# Refining a nanobody against a Shigella LysR-type regulator

The starting design is a 112-residue nanobody that sits against a mostly helical surface of a putative LysR-type transcriptional regulator from Shigella. All structures here are computed, and every effect on binding is a prediction, not a measurement.

Target: MLNSWPLAKDLQVLVEIVHSGSFSAAAATLGQTPAFVTKRIQILENTLATTLLNRSARGVVLTESGQRCYEHALEILTQYQRLVDDVTQIKRARRG

Starting nanobody: EVQLVESGGGLVQAGGSLRLSCVASGITFDDGAMAWYRQPPGNERDWVATILKDFTYYADSVKGRFTVSRDNAKNTLYLQMNSLEPEDTATYYCWDYRNSIWGQGTLVTVSS

Backbone model:
Amino acid sequence: MLNSWPLAKDLQVLVEIVHSGSFSAAAATLGQTPAFVTKRIQILENTLATTLLNRSARGVVLTESGQRCYEHALEILTQYQRLVDDVTQIKRARRG
Amino acid sequence: EVQLVESGGGLVQAGGSLRLSCVASGITFDDGAMAWYRQPPGNERDWVATILKDFTYYADSVKGRFTVSRDNAKNTLYLQMNSLEPEDTATYYCWDYRNSIWGQGTLVTVSS
Repeated sequence: MLNSWPLAKDLQVLVEIVHSGSFSAAAATLGQTPAFVTKRIQILENTLATTLLNRSARGVVLTESGQRCYEHALEILTQYQRLVDDVTQIKRARRG
Repeated sequence: EVQLVESGGGLVQAGGSLRLSCVASGITFDDGAMAWYRQPPGNERDWVATILKDFTYYADSVKGRFTVSRDNAKNTLYLQMNSLEPEDTATYYCWDYRNSIWGQGTLVTVSS
């Protein structure tokens, strides 16, 4: 049993690292420092009690757990966006 | 042996369209995540789009212009690219997250 749930923000950090291929590029996209991004990934890995990413000379590499986490993160963040869209869309669509 | 082969690249004028294909052999596509990445000349690979199940995800720079899709019966991943800009010039690669393999790449050149 996890002591706490992964934060949606930390899943977003993981996704951005995967997509941009580096911690510094992900930090730039998120408007954050590389130190911030590193810390959030450490917290996420501690929360899940597993390593999700390894650094190598070729950049960032997902572990097997990291690949599964990436897939789940995409689904979770999609539902998060649907919540936002649904709640705010009510105000725009009430004309019917 | 497991292979991904991209095709459909070429030279196109700005504002034009191309459709890229990525055909897999040695594996069967399922609902797992697959992606398109691109490598502009002299730069690192950038993420373009991911498909997972029936959901699609796009980099901000291509959102609204590119569409990723796949046909599991044909073991083929597609990227429809519309309203192409010179900044889209790159070698495009498909990526299978679960099998951790890249394709060979297909070059797209967008002239102004």

Numbering is sequential along each chain, without an antibody scheme. In the binder's CDR1, Ala33 packs against target Glu71 and hydrogen-bonds to it through the backbone. In CDR2, Thr50 hydrogen-bonds to target Tyr70, while Leu52, Lys53 and Tyr57 cover target Glu71, Leu74 and Glu75. Tyr97 of CDR3 meets target Val18 and Tyr70. From the framework, Tyr37 hydrogen-bonds to the backbone of target Val18, and Trp47 rests on target His19. This design is the first lead.

## Trial 1: Tyrosine 57 to valine

Binder Tyr57 lies against target Leu74. After substitution with valine, predicted binding remains comparable, and the current lead stays. Val57 only grazes target Leu74 and Thr78, but binder Phe55 now settles against target Leu74 and Glu75, which may compensate for the missing ring.

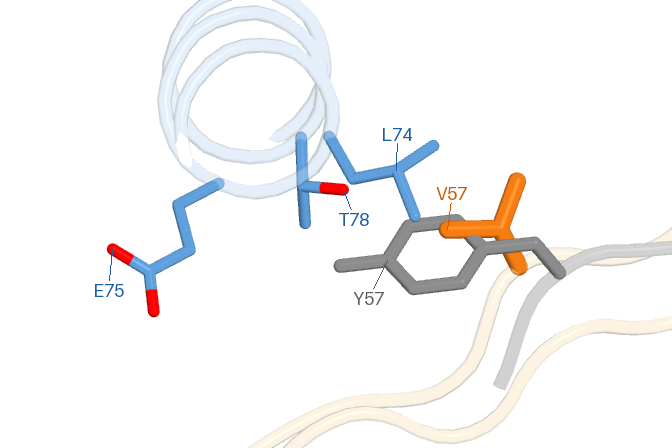
Tyrosine 57 to valine, with the old side chain gray, the new one orange, and target Leu74, Glu75 and Thr78 blue. Throughout, dashed lines are the polar contacts of just the one model drawn; the description keeps to bonds found in a majority of the models.

## Trial 2: Leucine 52 to glutamate

Binder Leu52 rests on target Glu71 and Glu75. With glutamate here, the modeled association seems to deteriorate sharply, so leucine stays. The variant has no reliable bound position. A likely cause is repulsion between the new carboxylate and the two target glutamates.

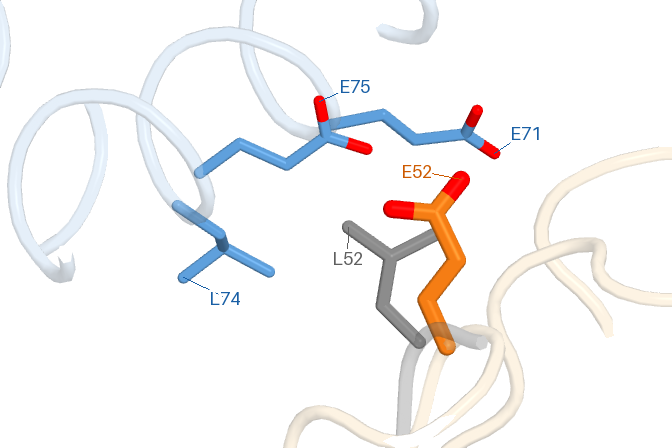
Leucine 52 to glutamate, overlaid on the earlier pose, with target Glu71, Leu74 and Glu75.

## Trial 3: Leucine 52 to asparagine, phenylalanine 55 to arginine, serine 100 to asparagine

Of these binder residues, only Leu52 has steady contacts, with target Glu71 and Glu75. With all three substitutions, the binder is predicted to grip the target worse, and none is kept. Its placement is uncertain. Losing nonpolar packing at position 52 may contribute, but the effects cannot be separated.

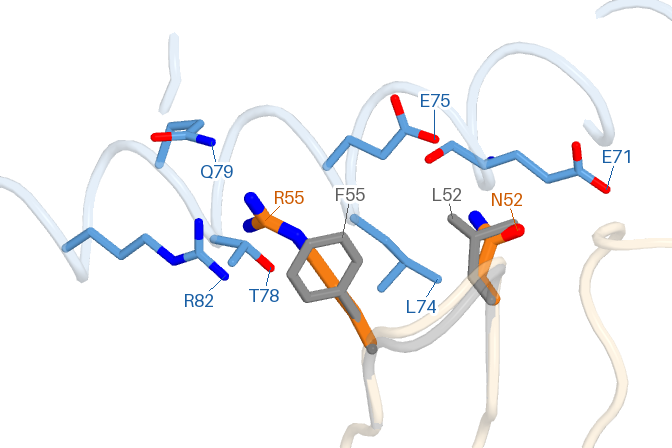
Leucine 52 to asparagine and phenylalanine 55 to arginine, overlaid on the earlier pose, with target Glu71, Leu74, Glu75 and Thr78.

## Trial 4: Tyrosine 57 to asparagine

Asparagine replaces the ring that covers target Leu74. The binder is computed to hold the target far less firmly, and the substitution is dropped. No dependable pose emerges. Since valine is tolerated here, the problem is probably a polar amide beside the target's leucine, more than reduced size.

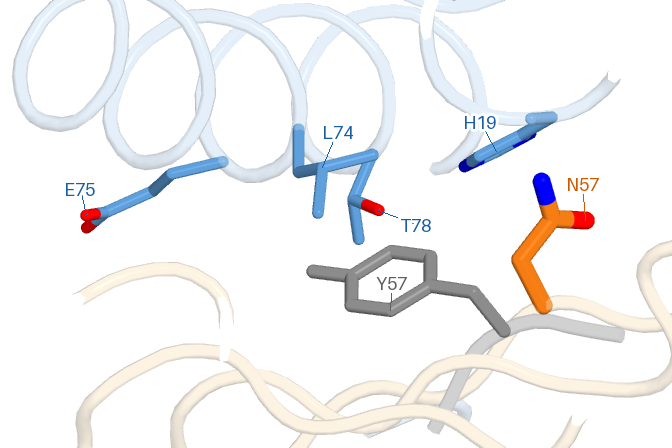
Tyrosine 57 to asparagine, with target His19, Leu74, Glu75 and Thr78.

## Trial 5: Tyrosine 97 to methionine

Binder Tyr97 contacts target Val18 and Tyr70 and hydrogen-bonds to the latter. With methionine, predicted affinity improves, and this variant becomes the current lead. Met97 lies against target Leu62, Gln67, Tyr70 and Glu71, although binder Ala33 loses its packing against that glutamate. The flexible chain may follow this surface better than a rigid ring does.

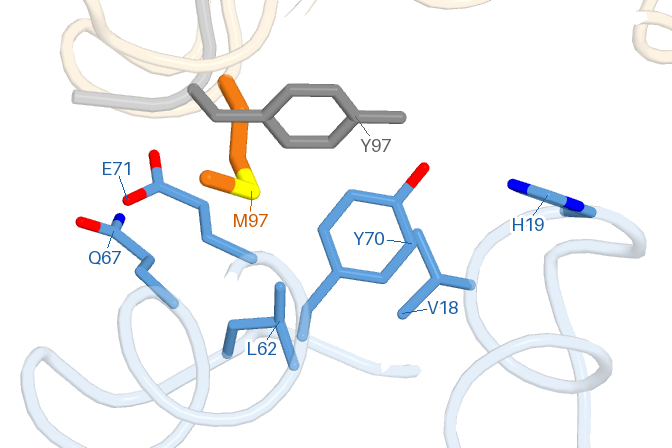
Tyrosine 97 to methionine, with target Val18, Leu62, Gln67, Tyr70 and Glu71.

## Trial 6: Lysine 53 to threonine

Binder Lys53 forms a salt bridge with target Glu75. Computationally, the threonine variant binds much less favorably than the current lead and is set aside. It cannot be placed with confidence. Threonine is short and uncharged, so the result suggests that the ion pair is an important anchor.

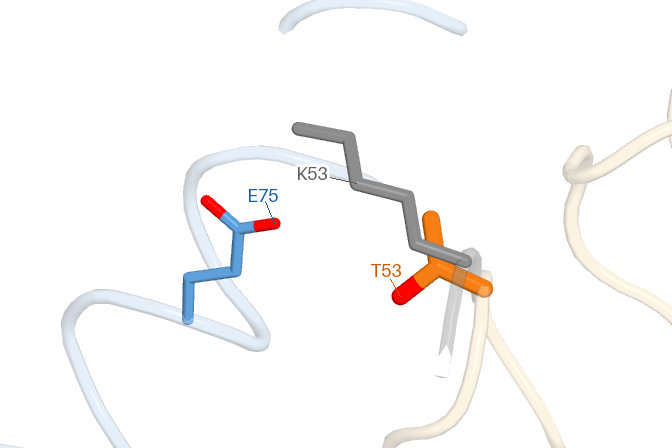
Lysine 53 to threonine, with target Glu75.

## Trial 7: Glycine 32 to asparagine

Binder Gly32 just brushes target Glu71. After substitution with asparagine, predicted binding deteriorates, so glycine stays. Asn32 makes equally slight contact, while target Glu71 loses its hydrogen bond to the binder's Ala33 backbone and its salt bridge to binder Arg98. Binder Leu52 also comes away from target Glu75. Adding a side chain seems to disturb the surrounding loops.

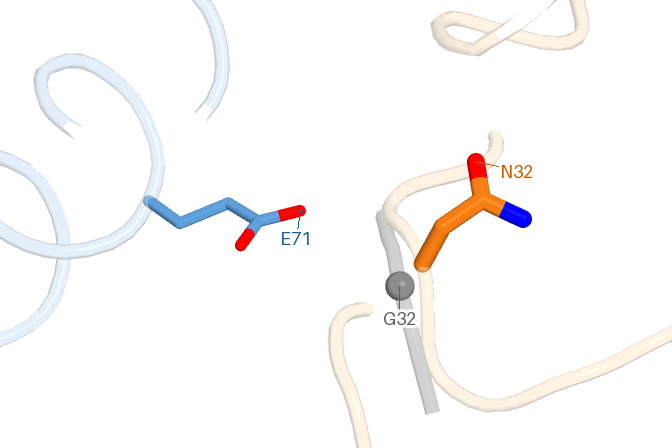
Glycine 32 to asparagine, with target Glu71.

## Trial 8: Alanine 33 to serine, lysine 53 to tyrosine

The binder's Ala33 backbone bonds to target Glu71, and its Lys53 pairs with target Glu75. With both substitutions, the modeled association appears to weaken greatly, and the current lead stands. No trustworthy pose results. Losing the salt bridge would fit trial 6, though serine may also contribute.

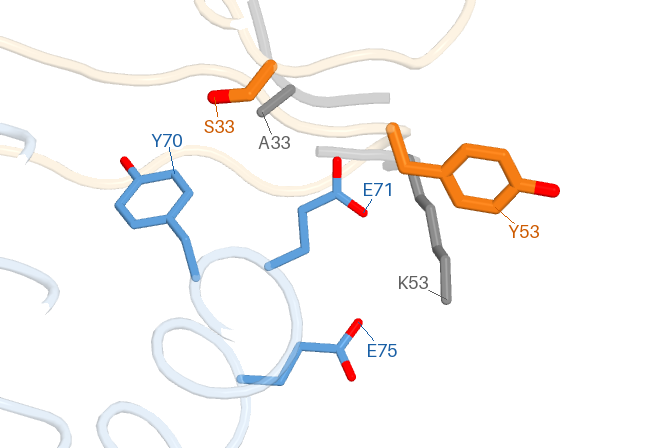
Alanine 33 to serine and lysine 53 to tyrosine, with target Tyr70, Glu71 and Glu75.

## Trial 9: Leucine 52 to phenylalanine, phenylalanine 55 to leucine, tyrosine 57 to leucine

In the current lead, Leu52 contacts target Glu71, Leu74 and Glu75, Tyr57 contacts target Leu74, and Phe55 has no steady partner. With these substitutions, the binder is predicted to grip the target better, and all three are carried forward.

Binder Phe52 and Leu57 keep their predecessors' partners, while Leu55 gains target Leu74, Glu75 and Thr78. Together they probably form a closer-fitting nonpolar cover over the helix, though no single substitution can be credited.

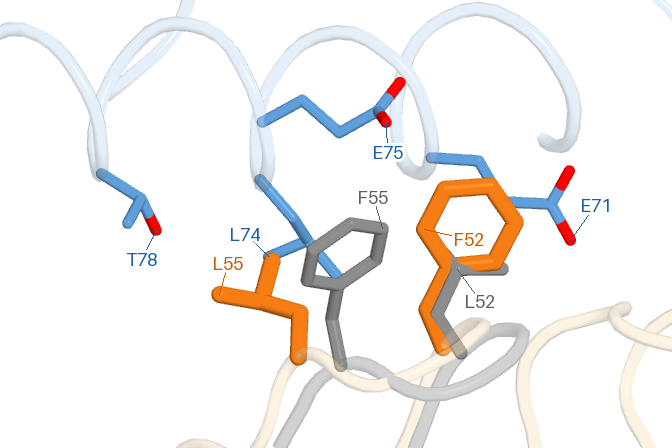
Leucine 52 to phenylalanine and phenylalanine 55 to leucine, with target Glu71, Leu74, Glu75 and Thr78.

## Trial 10: Leucine 55 to isoleucine, serine 100 to leucine

Binder Leu55 spans target Leu74, Glu75 and Thr78, while binder Ser100 skims target Gln67. The variant is expected to hold the target about as firmly, and the current lead is retained. Ile55 keeps the first two partners but loses Thr78, and Leu100 still hardly reaches Gln67. Position 55 apparently accepts a similar aliphatic shape.

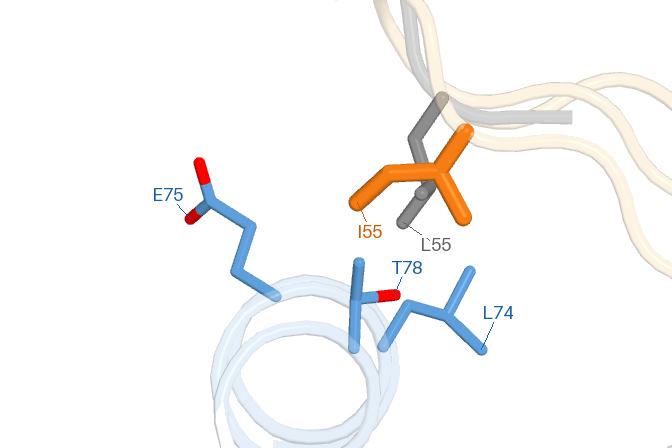
Leucine 55 to isoleucine, with target Leu74, Glu75 and Thr78.

## Trial 11: Threonine 50 to tyrosine

In the current lead, Thr50 lightly touches target His19, Tyr70 and Leu74. With tyrosine, predicted affinity worsens greatly, so threonine remains. The bound arrangement is uncertain, but the space among these target residues may be too small for an aromatic ring. Light contact need not mean spare room.

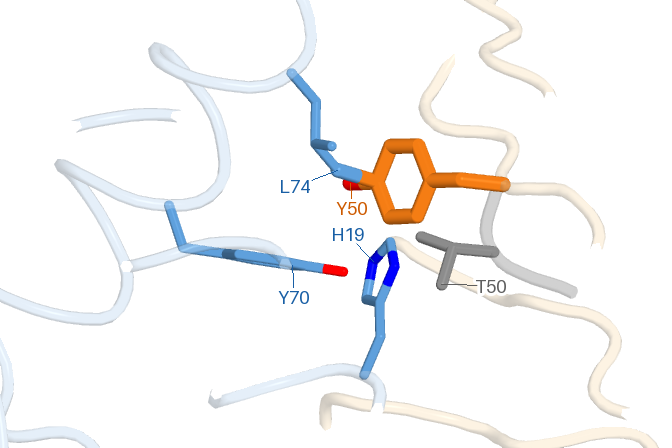
Threonine 50 to tyrosine, with target His19, Tyr70 and Leu74.

## Trial 12: Leucine 55 to glutamate

Glutamate replaces the leucine resting on target Leu74, Glu75 and Thr78. Computationally, this variant binds far less favorably than the current lead and is discarded. It has no convincing pose. The carboxylate would plausibly both spoil nonpolar packing and repel target Glu75.

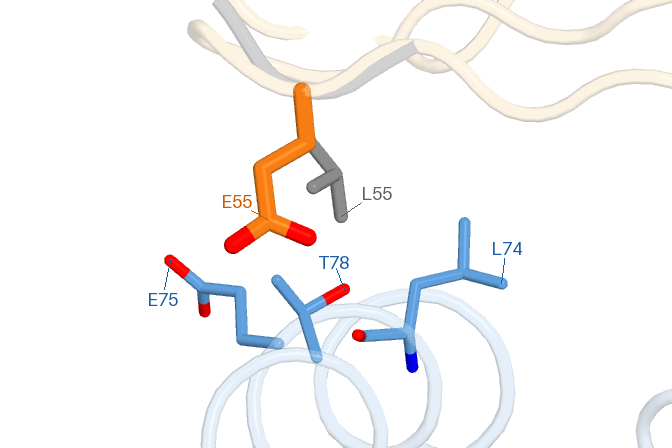
Leucine 55 to glutamate, overlaid on the earlier pose, with target Leu74, Glu75 and Thr78.

## Trial 13: Alanine 33 to histidine, phenylalanine 52 to tyrosine, arginine 98 to lysine

All three binder residues engage target Glu71: Ala33 by a backbone hydrogen bond, Phe52 by packing and Arg98 by a salt bridge. Ala33 also meets target Tyr70, and Phe52 target Leu74 and Glu75. After these substitutions, predicted binding deteriorates severely, and none is kept. Histidine might crowd the interface, but without a reliable pose or separate variants the cause is unresolved.

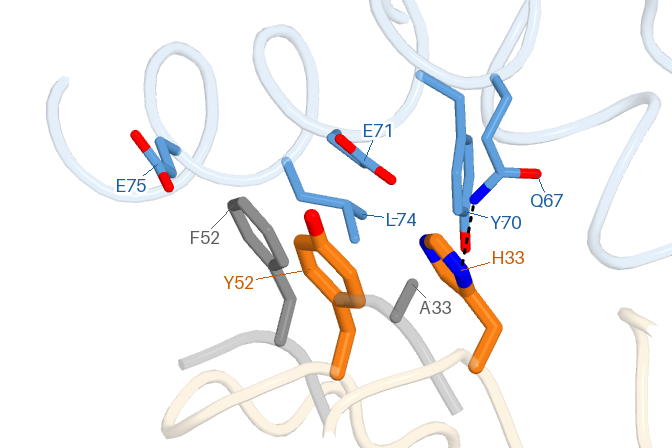
Phenylalanine 52 to tyrosine and alanine 33 to histidine, with target Tyr70, Glu71, Leu74 and Glu75.

## Trial 14: Aspartate 54 to glutamate, methionine 97 to asparagine

Binder Asp54 has no lasting target contact. Binder Met97 touches target Leu62, Gln67, Tyr70 and Glu71, and its backbone hydrogen-bonds to Gln67. With both substitutions, the modeled association seems to improve, making this variant the current lead.

Asn97 keeps the backbone bond and the packing against target Gln67 and Tyr70, and adds hydrogen bonds to the target's Gln67 backbone and Glu71. Binder Trp95 gains packing against target Tyr70, as does binder Arg98 against target Glu71. Binder Glu54 remains unengaged, so the new bonds are a plausible explanation, although neither substitution is tested alone.

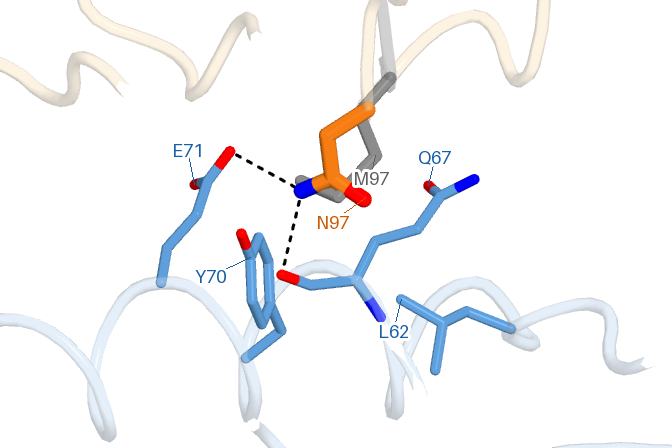
Methionine 97 to asparagine, with target Leu62, Gln67, Tyr70 and Glu71.

## Trial 15: Asparagine 97 to isoleucine

Binder Asn97 hydrogen-bonds to target Gln67 and Glu71. With isoleucine, the binder is predicted to hold the target less firmly, so asparagine stays. Ile97 still lies against target Gln67 and Tyr70 but forms no hydrogen bonds to the target, and binder Trp95 loses its packing against Tyr70. Nonpolar contact apparently cannot replace the amide's bonds.

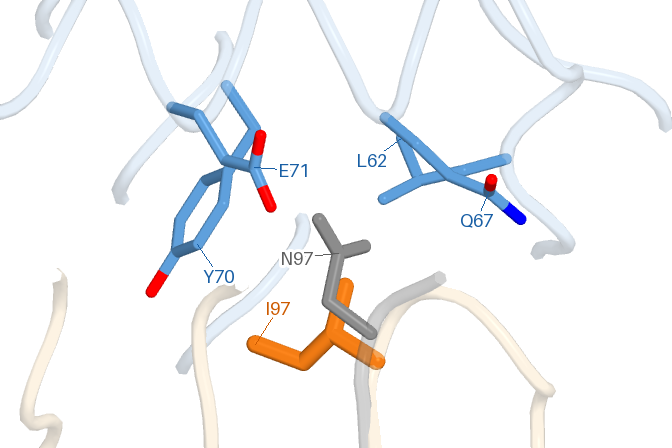
Asparagine 97 to isoleucine, with target Leu62, Gln67, Tyr70 and Glu71.

## Trial 16: Phenylalanine 52 to tyrosine, lysine 53 to aspartate, asparagine 97 to serine

These binder positions supply, respectively, packing around target Leu74, the salt bridge to target Glu75, and bonds to target Gln67 and Glu71. Computed affinity worsens greatly, and the current lead is unchanged. Tyr52 keeps the same partners, Asp53 has no steady contact, and Ser97 retains only the backbone bond to Gln67. Binder Trp95 gains target Leu62. Charge reversal and lost hydrogen bonds may both contribute.

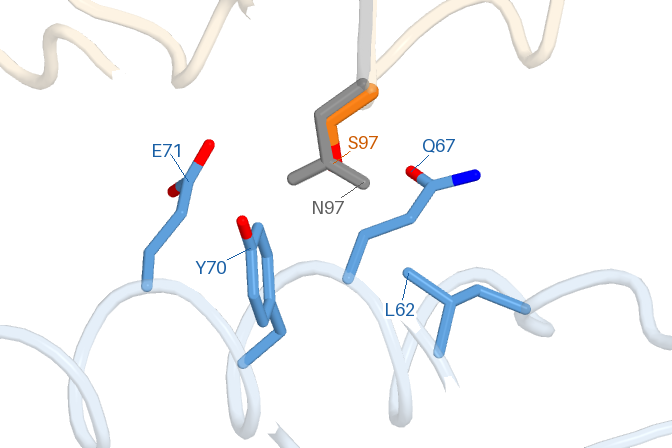
Asparagine 97 to serine within the triple variant, with target Leu62, Gln67, Tyr70 and Glu71.

## Trial 17: Asparagine 97 to serine

Here serine alone replaces the asparagine that engages target Gln67, Tyr70 and Glu71. Computationally, the variant binds less favorably than the current lead and is not kept. Ser97 only hydrogen-bonds to target Gln67. Binder Arg98 moves away from the like-charged target Arg68 but loses its packing against target Glu71. Serine is probably too short to reproduce asparagine's network, and the larger loss in trial 16 suggests an additional cost from the accompanying substitutions.

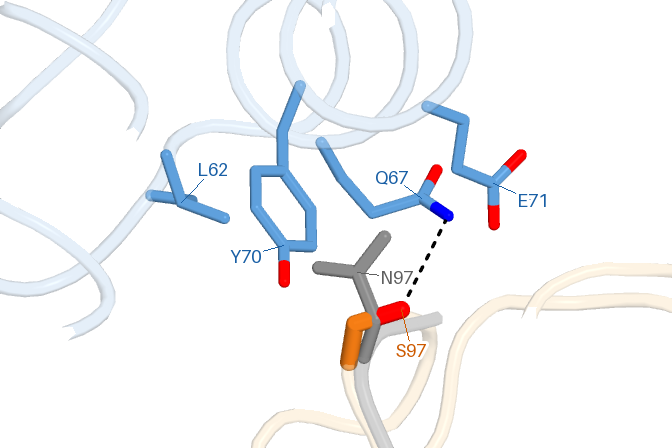
Asparagine 97 to serine alone, with target Leu62, Gln67, Tyr70 and Glu71.

## The final design and what the target favors

The best design comes from trial 14 and is predicted to bind far better than the start. It carries Phe52, Glu54, Leu55, Leu57 and Asn97.

Final nanobody: EVQLVESGGGLVQAGGSLRLSCVASGITFDDGAMAWYRQPPGNERDWVATIFKELTLYADSVKGRFTVSRDNAKNTLYLQMNSLEPEDTATYYCWDNRNSIWGQGTLVTVSS

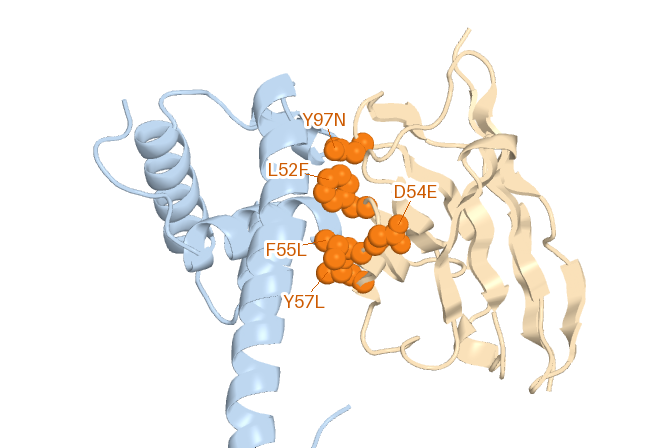
The final complex, with the target pale blue, the binder pale orange, and side chains that differ from the start as orange spheres.

The predictions favor a binder that combines nonpolar packing with well-placed polar groups along the target helix from Gln67 to Thr78. Hydrophobic side chains at binder positions 52, 55 and 57 cover the surface around target Leu74, while positively charged Lys53 pairs with target Glu75. At binder position 97, asparagine, which bonds to target Gln67 and Glu71, is preferred to isoleucine or serine. The binder's Ala33 backbone and Arg98 also hold target Glu71, and its Tyr37, Trp47 and Trp95 engage target Val18, His19 and Tyr70.

The predictions argue against acidic residues at binder positions 52 and 55, a small polar residue at 57, loss of the positive charge at 53, and added bulk at Gly32 or Thr50.